Nanobody design against a Pseudomonas LuxR-family regulator

The site on this LuxR-family regulatory protein from Pseudomonas posed a problem of mixed chemistry. Its helices and loops set aromatic rings, leucines and prolines beside charged and hydroxyl-bearing side chains, so a binder had to cover greasy surface without stranding polar groups. All structures and outcomes here were computed rather than measured, with each effect drawn from comparing predicted interfaces.

Target sequence: MLTPREFHALSLIARGCTDRDISALLCVSLSTSRKYREHLHTKLSLNKSAQLAIYYLEAFPIPDPTNKNQLTSTKLSDRELQIVQLFAQGLSDKEVARKLGISDLTVRKHRSNMQSKLATSNICGLLYEAVANGWLALPLGALAKTDNAADRATAAAVGQGQGRLLS

Starting nanobody: EVQLVESGGGTVQPGGSLRLSCEVSGTIFNYEFMGWDRQAPGKQRELVATIARNGRTFYADSVKGRFAISRDKDKNTVYLEMNNLKPEDTAVYYCDVLYVSPNSSRPEQSWGQGTQVTVSS

Backbone model:
């Protein structure tokens, strides 16, 4: 169970706030904000910042993500959408590059372009805005399983506890 | 511009109860969380309770089981029900909200002026 401070820090990290942003918003020292980030990685057993963002967004869904999408003219290319899905799974630039059969440099350029389009400075902000704009659907398992009924049946058996629907 | 107005503070005896209210006014906004902080004389401000946008609640260990935070979305009001109050709960209580302006992806935080809670015999 998250404490109030853990919840506040996680929400800011998920929105793409830097340690300096967290320091200013929570009125704590920069070293304290860094300790919050380190503590969350340890407590949640999530090694990557992208995983912290996805964890938060699945636990505290954005109420109406498609409404924001209707108010923006910003669009991601088909390739950018493909890459953001892989980033959401926690893949690094190199891992994405390997999976898609393209260069590391090309993946980094796509990430930079997406961050510029969405006015974000890191992977957490990118993922947050992708969900808010309806370009990334959560929980992630739902998208991966809609393409194959057999895989969906298997995932449903594993998820019999209904955790992804109830909490 | 967002404005927060706390009310419901006062003086009670140990074991007593109070209900704090915080009315949030301003333009229509989305929020990340709302909460209650407190500051006793000579002490640092501490976060005692917070409520997420999906209604889930979080409490400091010092108030868990005694305090309850809730929100009325229709009135943009957040409440703190404080039960079994102790002298250690004596403080100025501040409402806060973390929200995002429609024109920005950056979160902003606003604080109320505070309401005094005094627990003494």
């Amino acid at each position: 169970m998250l404490t109030p401070r853990e919840f506040h820090a996680l929400s800011l990290i998920a929105r793409g706030c830097t340690d300096r942003d967290i320091s200013a918003l929570l009125c704590v020292s920069l070293s304290t904000s860094r300790k919050y980030r380190e503590h969350l990685h340890t407590k949640l057993s999530l090694n990557k910042s992208a995983q912290l963002a996805i964890y938060y967004l699945e636990a505290f869904p954005i109420p109406d993500p498609t409404n924001k999408n209707q108010l923006t003219s910003t669009k991601l290319s088909d390739r950018e959408l493909q890459i953001v899905q892989l980033f959401a799974q926690g893949l690094s630039d190199k891992e994405v590059a390997r999976k898609l059969g393209i260069s590391d440099l090309t993946v980094r350029k796509h990430r930079s372009n997406m961050q510029s389009k969405l006015a974000t400075s890191n992977i957490c902000g990118l993922l947050y805005e992708a969900v808010a704009n309806g370009w990334l659907a959560l929980p992630l398992g739902a998208l991966a399983k809609t393409d194959n009924a057999a895989d969906r049946a298997t995932a449903a058996a594993v998820g019999q506890g209904q955790g992804r629907l109830l909490s | 511009e967002v404005q927060l107005v706390e009310s419901g503070g006062g003086t009670v005896q140990p074991g007593g109860s109070l209900r704090l209210s915080c009315e949030v006014s301003g333009t229509i906004f989305n929020y990340e969380f709302m909460g209650w902080d407190r500051q006793a004389p000579g002490k640092q401000r501490e976060l005692v309770a917070t409520i997420a946008r999906n209604g889930r609640t979080f409490y400091a260990d010092s108030v868990k089981g005694r305090f309850a935070i809730s929100r009325d979305k229709d009135k943009n009001t957040v409440y703190l029900e404080m039960n079994n109050l102790k002298p250690e709960d004596t403080a100025v209580y501040y409402c806060d909200v973390l929200y995002v302006s429609p024109n920005s992806s950056r979160p902003e935080q606003s604080w109320g002026q505070g309401t005094q809670v005094t627990v003494s015999s």

Numbering runs sequentially along each chain and follows no antibody scheme. At the start, the binder's CDR1 reached target Phe7, His8 and Arg15, its CDR2 lay against target Pro4, Phe7 and Phe60, and its CDR3 met target Leu12, Arg15 and Cys17. Each candidate carried mutations in the nanobody and was compared with the working design, the best one up to that point.

Mutating phenylalanine 33 to tryptophan in CDR1 gave a candidate that ranked better and became the working design. Both rings lay against target Phe7 and His8, but tryptophan added a hydrogen bond to target Ser11. Its indole NH plausibly supplied a polar partner without sacrificing aromatic contact. Elsewhere, binder Glu32 settled against target Tyr128, and binder Arg106 formed a salt bridge with target Asp21.

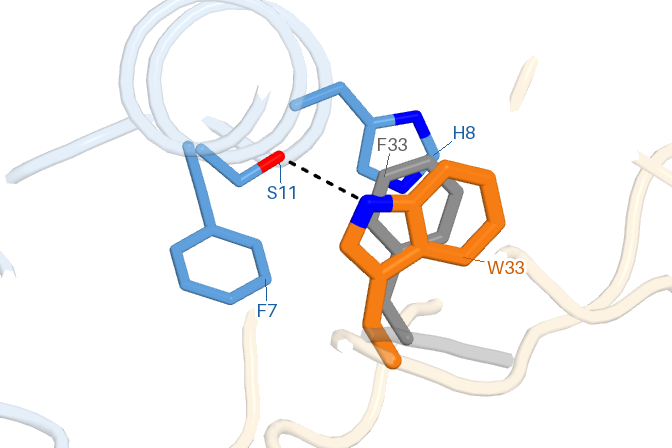
Phenylalanine 33 to tryptophan, with the old side chain in gray, the new one in orange, and target Phe7, His8 and Ser11 in blue. In every panel, a dashed line is a polar contact in that particular model; the text follows the consensus of the predictions, so the two can differ.

Phenylalanine 58 to tyrosine, in CDR2, ranked worse. The phenylalanine had nestled among target Leu2, Pro4, Phe7 and Phe60, whereas tyrosine picked up Thr3 and lost Phe60. The added hydroxyl was probably awkward in such nonpolar surroundings.

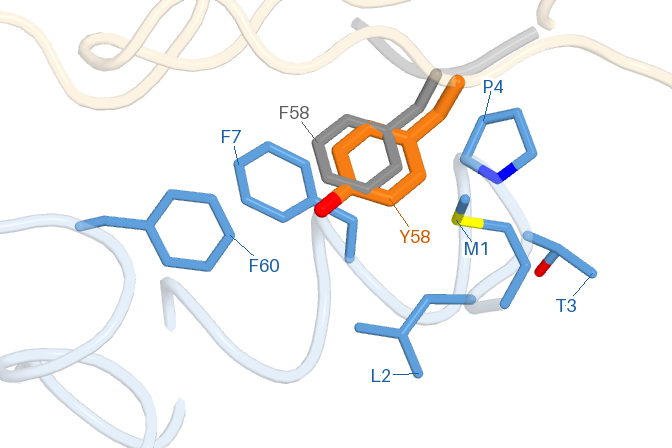
Phenylalanine 58 to tyrosine, with target Leu2, Thr3, Pro4, Phe7 and Phe60.

With glutamate 32 changed to arginine in CDR1, the candidate ranked far worse, and the model could not place it reliably. The glutamate had formed a salt bridge with target Arg15 and hydrogen bonds to target Tyr56 and Tyr128. Reversing the charge presumably broke that network and set one cation against another.

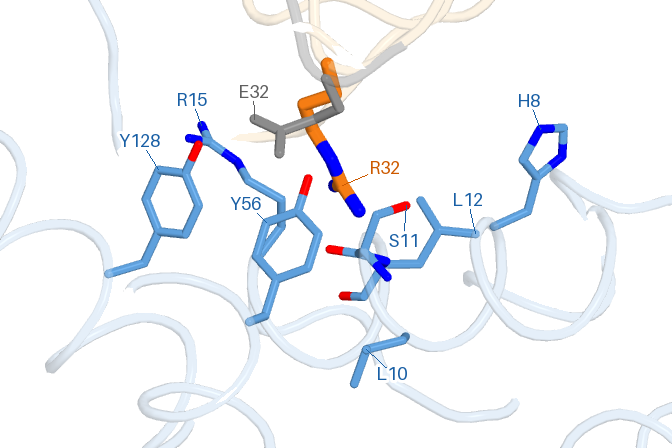
Glutamate 32 to arginine, laid onto the earlier pose, with target Arg15, Tyr56 and Tyr128.

A candidate combining valine 100 to glutamate with glutamine 109 to tryptophan, both in CDR3, ranked worse. Glutamate replaced a nonpolar contact with target Arg15 by a salt bridge, and tryptophan covered target Leu25 and Leu26, where glutamine had only grazed Leu25. Binder Glu32 lost its close fit against target Tyr128, so the acids may have competed around Arg15, but neither mutation could be singled out.

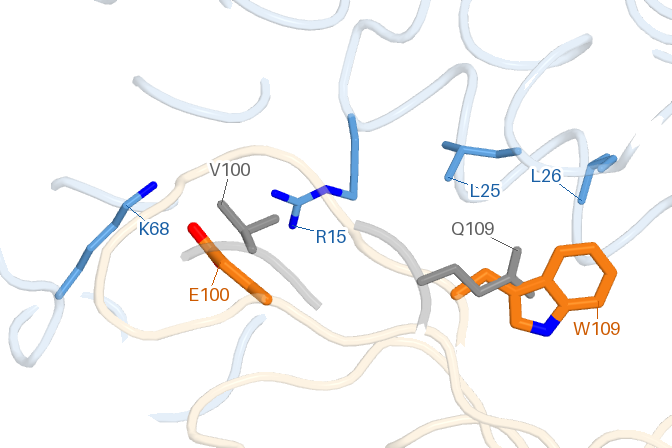
Valine 100 to glutamate and glutamine 109 to tryptophan, with target Arg15, Leu25 and Leu26.

Arginine 53 to asparagine and arginine 56 to leucine, made together in CDR2, ranked worse. Binder Arg53 had hydrogen-bonded to target Tyr128 and the backbone of Phe60 and Pro61 while resting on Ile62 and Pro63. The shorter asparagine merely brushed Pro63, whereas leucine preserved the contact that binder Arg56 had made with target Phe60. Lost reach at position 53 seemed the likelier cause, although it was not tested alone.

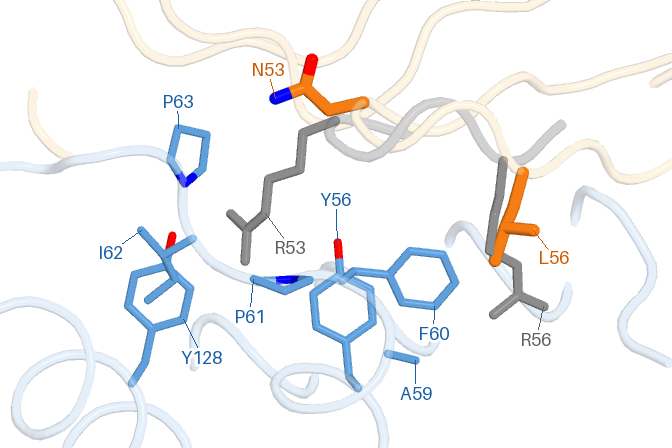
Arginine 53 to asparagine and arginine 56 to leucine, with target Phe60, Pro61, Ile62, Pro63 and Tyr128.

Changing alanine 52 to phenylalanine in CDR2 left the ranking about the same, and the alanine stayed. The ring retained target Phe7 and Phe60 and added His8 and Tyr56, but binder Trp33 and Thr50 both lost contact with target Phe7. The extra bulk seemed largely to redistribute contact among neighbours.

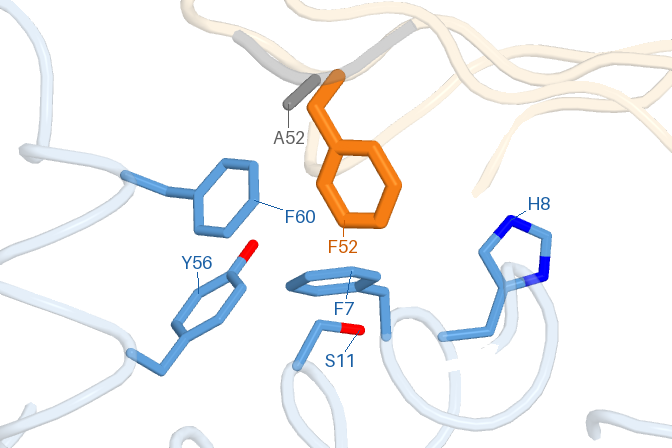
Alanine 52 to phenylalanine, with target Phe7, His8, Tyr56 and Phe60.

The pairing of glutamate 32 to tryptophan with tryptophan 33 to asparagine ranked far worse. Trp32 found no lasting partner in place of the glutamate's polar network, while Asn33 kept target Phe7 and the Ser11 hydrogen bond but lost His8. The binder moved on the target, and its Arg53 let go of target Ile62 and Tyr128. Losing the acid probably mattered, though the two effects were not separable.

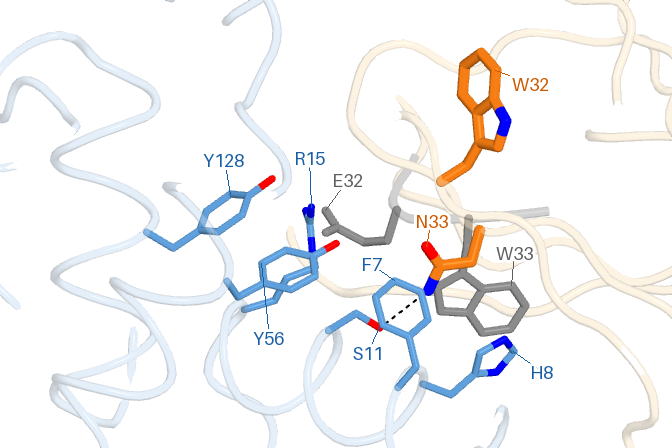
Glutamate 32 to tryptophan and tryptophan 33 to asparagine, with target Phe7, His8, Ser11, Arg15, Tyr56 and Tyr128.

Phenylalanine 58 to lysine, together with serine 105 to glycine in CDR3, ranked far worse and yielded no dependable model of the complex. The serine had only skimmed target Arg15, Ala119 and Glu129. Exchanging a well-surrounded ring for a charged chain was the more obvious suspect, although glycine might also have loosened CDR3.

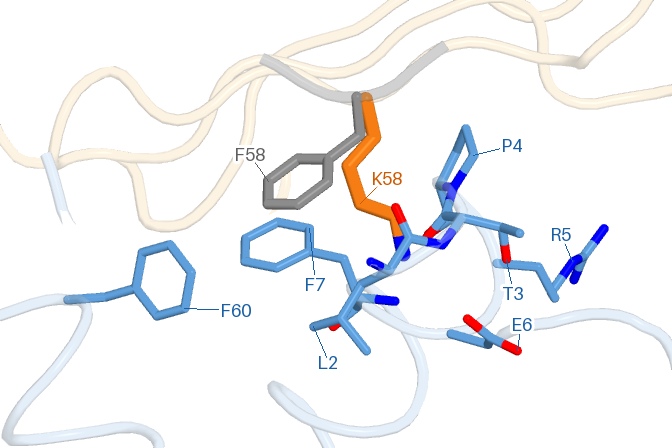
Phenylalanine 58 to lysine, laid onto the earlier pose, with target Leu2, Pro4, Phe7 and Phe60.

The candidate carrying glutamate 32 to serine ranked worse. Serine hydrogen-bonded to target Arg15, but the salt bridge and the bonds from this position to both target tyrosines were gone. Binder Asn30 took up bonds to target Arg15 and Tyr128, while binder Trp33 lost its bond to target Ser11. Neutral polar groups apparently made only a partial substitute for the carboxylate.

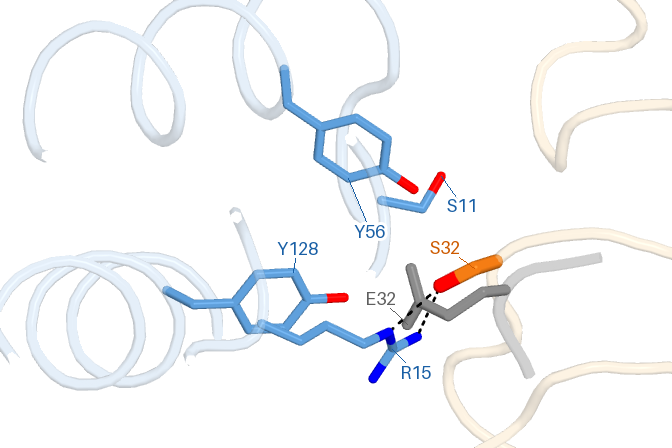
Glutamate 32 to serine, with target Ser11, Arg15, Tyr56 and Tyr128.

Arginine 56 to lysine with tyrosine 59 to glycine, in CDR2, ranked about level with the working design and was not kept. Lysine still lay against target Phe60 and, with the binder repositioned, also reached Val158. Glycine stayed on the fringe of target Pro4, as tyrosine had been, and came near Leu166. The conserved charge and the marginal role of position 59 could explain the tolerance.

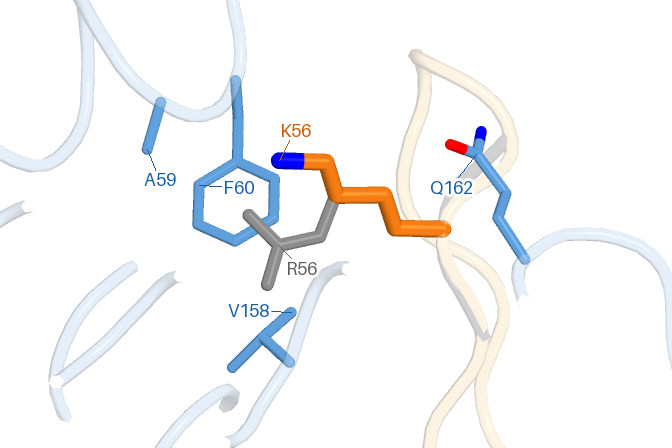
Arginine 56 to lysine, with the old binder laid onto the new pose, beside target Phe60 and Val158.

When proline 107 was changed to aspartate in CDR3, the design ranked far worse and its placement became uncertain. In the working design, the proline sat against target Leu12 and Cys17. Aspartate would have brought charge to that nonpolar spot and removed a restraint on the loop, and either could have been costly.

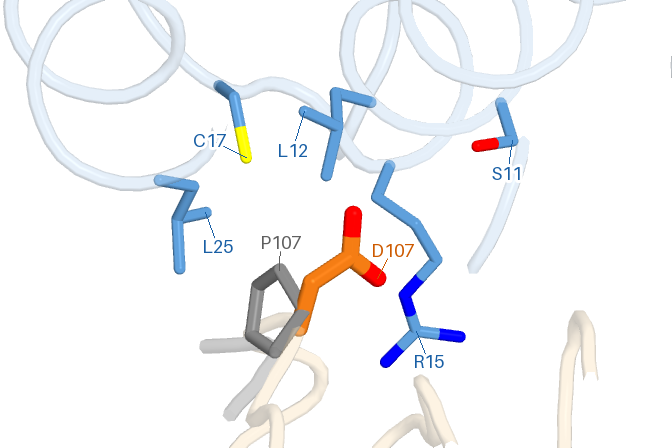
Proline 107 to aspartate, laid onto the earlier pose, with target Leu12, Arg15 and Cys17.

Arginine 56 to tryptophan plus glutamine 109 to phenylalanine ranked worse. Tryptophan kept target Phe60 and added Ala59 and Ala155, while phenylalanine, like the glutamine before it, scarcely reached target Leu25. These contacts did not explain the decline.

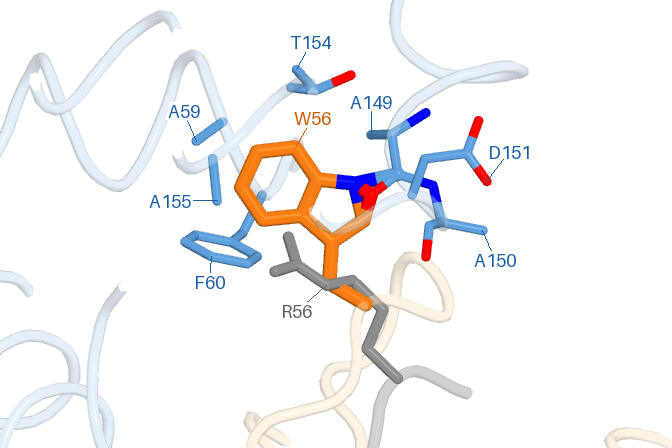
Arginine 56 to tryptophan, with target Ala59, Phe60 and Ala155.

On its own, phenylalanine 58 to serine ranked far worse, with no trustworthy arrangement of the two proteins. A small polar side chain could hardly have filled the space among target Leu2, Pro4, Phe7 and Phe60. Alongside the tyrosine result, this suggested that both bulk and nonpolar character mattered here.

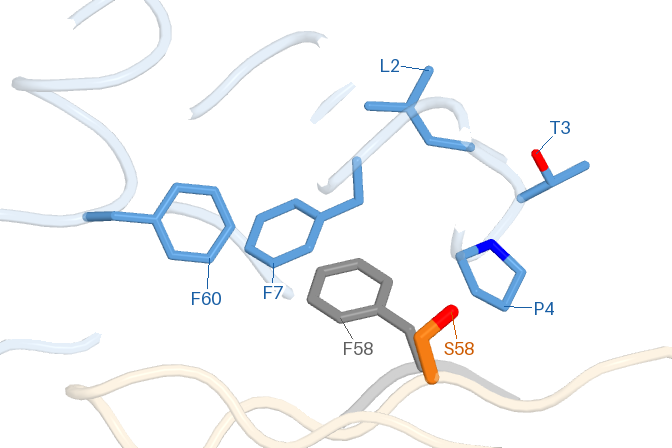
Phenylalanine 58 to serine, laid onto the earlier pose, with target Leu2, Pro4, Phe7 and Phe60.

Valine 100 to threonine and glutamine 109 to arginine together ranked better, and both entered the working design. Threonine, similar in shape to valine, hydrogen-bonded to target Arg15 without adding another acid. Arginine lay along target Leu25 and bonded to its backbone, an interaction that the aromatic replacements had not made. Either new bond, or both, could have accounted for the gain.

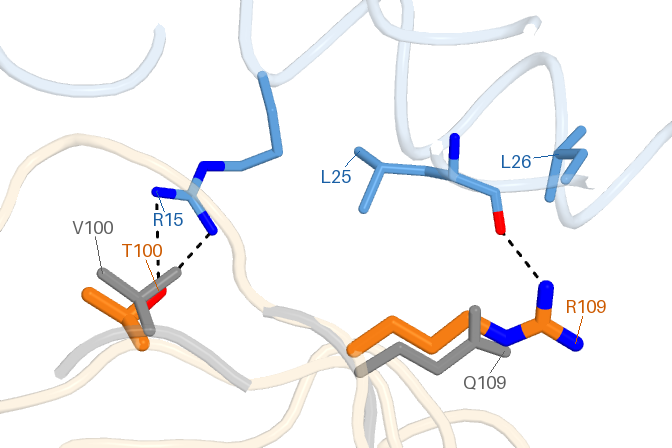
Valine 100 to threonine and glutamine 109 to arginine, with target Arg15, Leu25 and Leu26.

The ranking was essentially unchanged by asparagine 54 to serine in CDR2, so asparagine was retained. Serine kept the contact with target Phe60 but gave up the hydrogen bond to the backbone of target Ala59, which suggested that this bond contributed little.

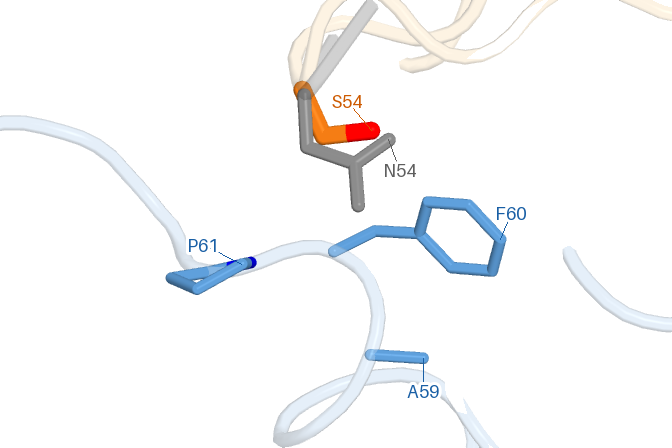
Asparagine 54 to serine, with target Ala59, Phe60 and Pro61.

Threonine 50 to proline with phenylalanine 58 to arginine, both in CDR2, ranked worse. Proline touched target Pro4, Phe7 and His8 but lacked the threonine's hydrogen bond to His8. Arginine contacted target Met1 and Pro4 and bonded to the Leu2 backbone, abandoning Phe7 and Phe60. That loss fitted the other results at position 58, though the proline might have shared the cost.

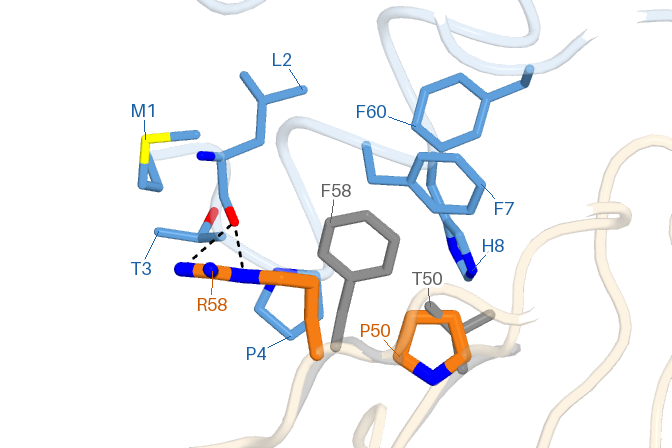
Threonine 50 to proline and phenylalanine 58 to arginine, with target Met1, Leu2, Pro4, Phe7, His8 and Phe60.

A candidate with alanine 52 to valine and asparagine 54 to isoleucine ranked worse. Valine met the same target rings as alanine, Phe7 and Phe60, and isoleucine kept Phe60 while trading the Ala59 backbone bond for contact with Pro61. Serine had lost that bond without penalty, so the contacts offered no clear explanation. Two beta-branched residues might have strained the turn.

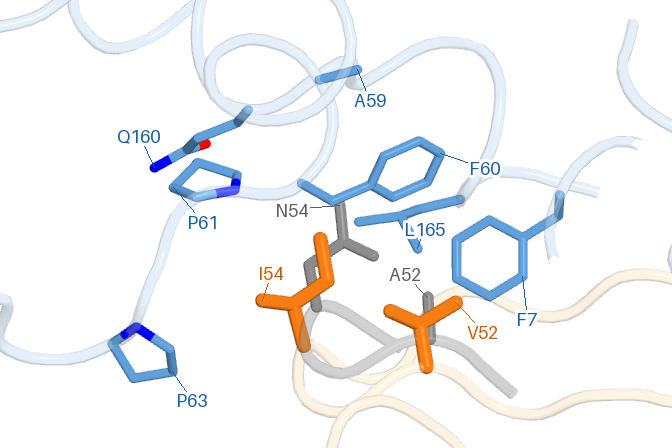
Alanine 52 to valine and asparagine 54 to isoleucine, with target Phe7, Ala59, Phe60 and Pro61.

Phenylalanine 29 to leucine in CDR1, combined with serine 105 to arginine in CDR3, ranked better and was carried forward. Leucine had no consistent partner, whereas phenylalanine had leaned on target Lys68. By this stage the serine had been touching target Glu129 and bonding to Arg15 and Ala119 through backbone groups, and arginine exchanged these interactions for a salt bridge with Glu129. That charge pair was a plausible source of the gain, but it was not isolated.

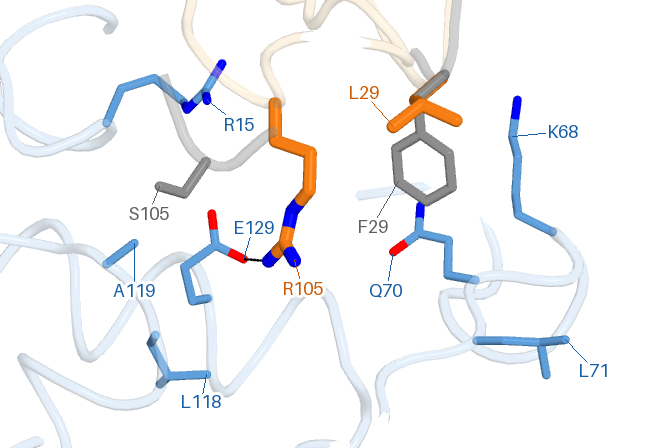
Phenylalanine 29 to leucine and serine 105 to arginine, with target Arg15, Lys68, Ala119 and Glu129.

This candidate was the best overall. It ranked far better than the starting nanobody, had a confidently predicted interface, and differed from the start by carrying Leu29, Trp33, Thr100, Arg105 and Arg109.

Final nanobody: EVQLVESGGGTVQPGGSLRLSCEVSGTILNYEWMGWDRQAPGKQRELVATIARNGRTFYADSVKGRFAISRDKDKNTVYLEMNNLKPEDTAVYYCDVLYTSPNSRRPERSWGQGTQVTVSS

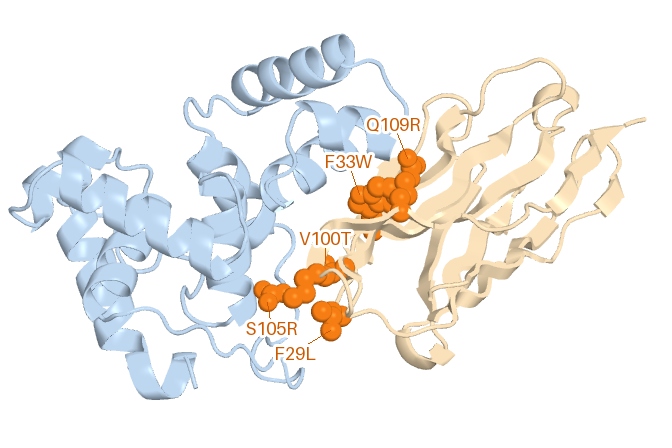
The whole final complex, with the target in pale blue, the binder in pale orange and the side chains that differ from the start as orange spheres.

For this target, the predictions favored a nonpolar ring at binder position 58 among target Leu2, Pro4, Phe7 and Phe60, and an acid at position 32 facing target Arg15, Tyr56 and Tyr128. They also favored tryptophan at 33, covering target Phe7 and His8 while bonding to Ser11, and proline at 107 beside target Cys17. Paired mutations gave less direct support to a long arginine at 53, a hydroxyl at 50 for target His8 and at 100 for Arg15, and arginines at 105 and 109 for target Glu129 and the Leu25 backbone. Positions 52, 54, 56 and 59 tolerated some changes without gain. The predictions argued against polar or charged replacements at 58, removing or reversing the charge at 32, and an acid at 107, and added hydrophobic bulk at the margins brought no predicted benefit.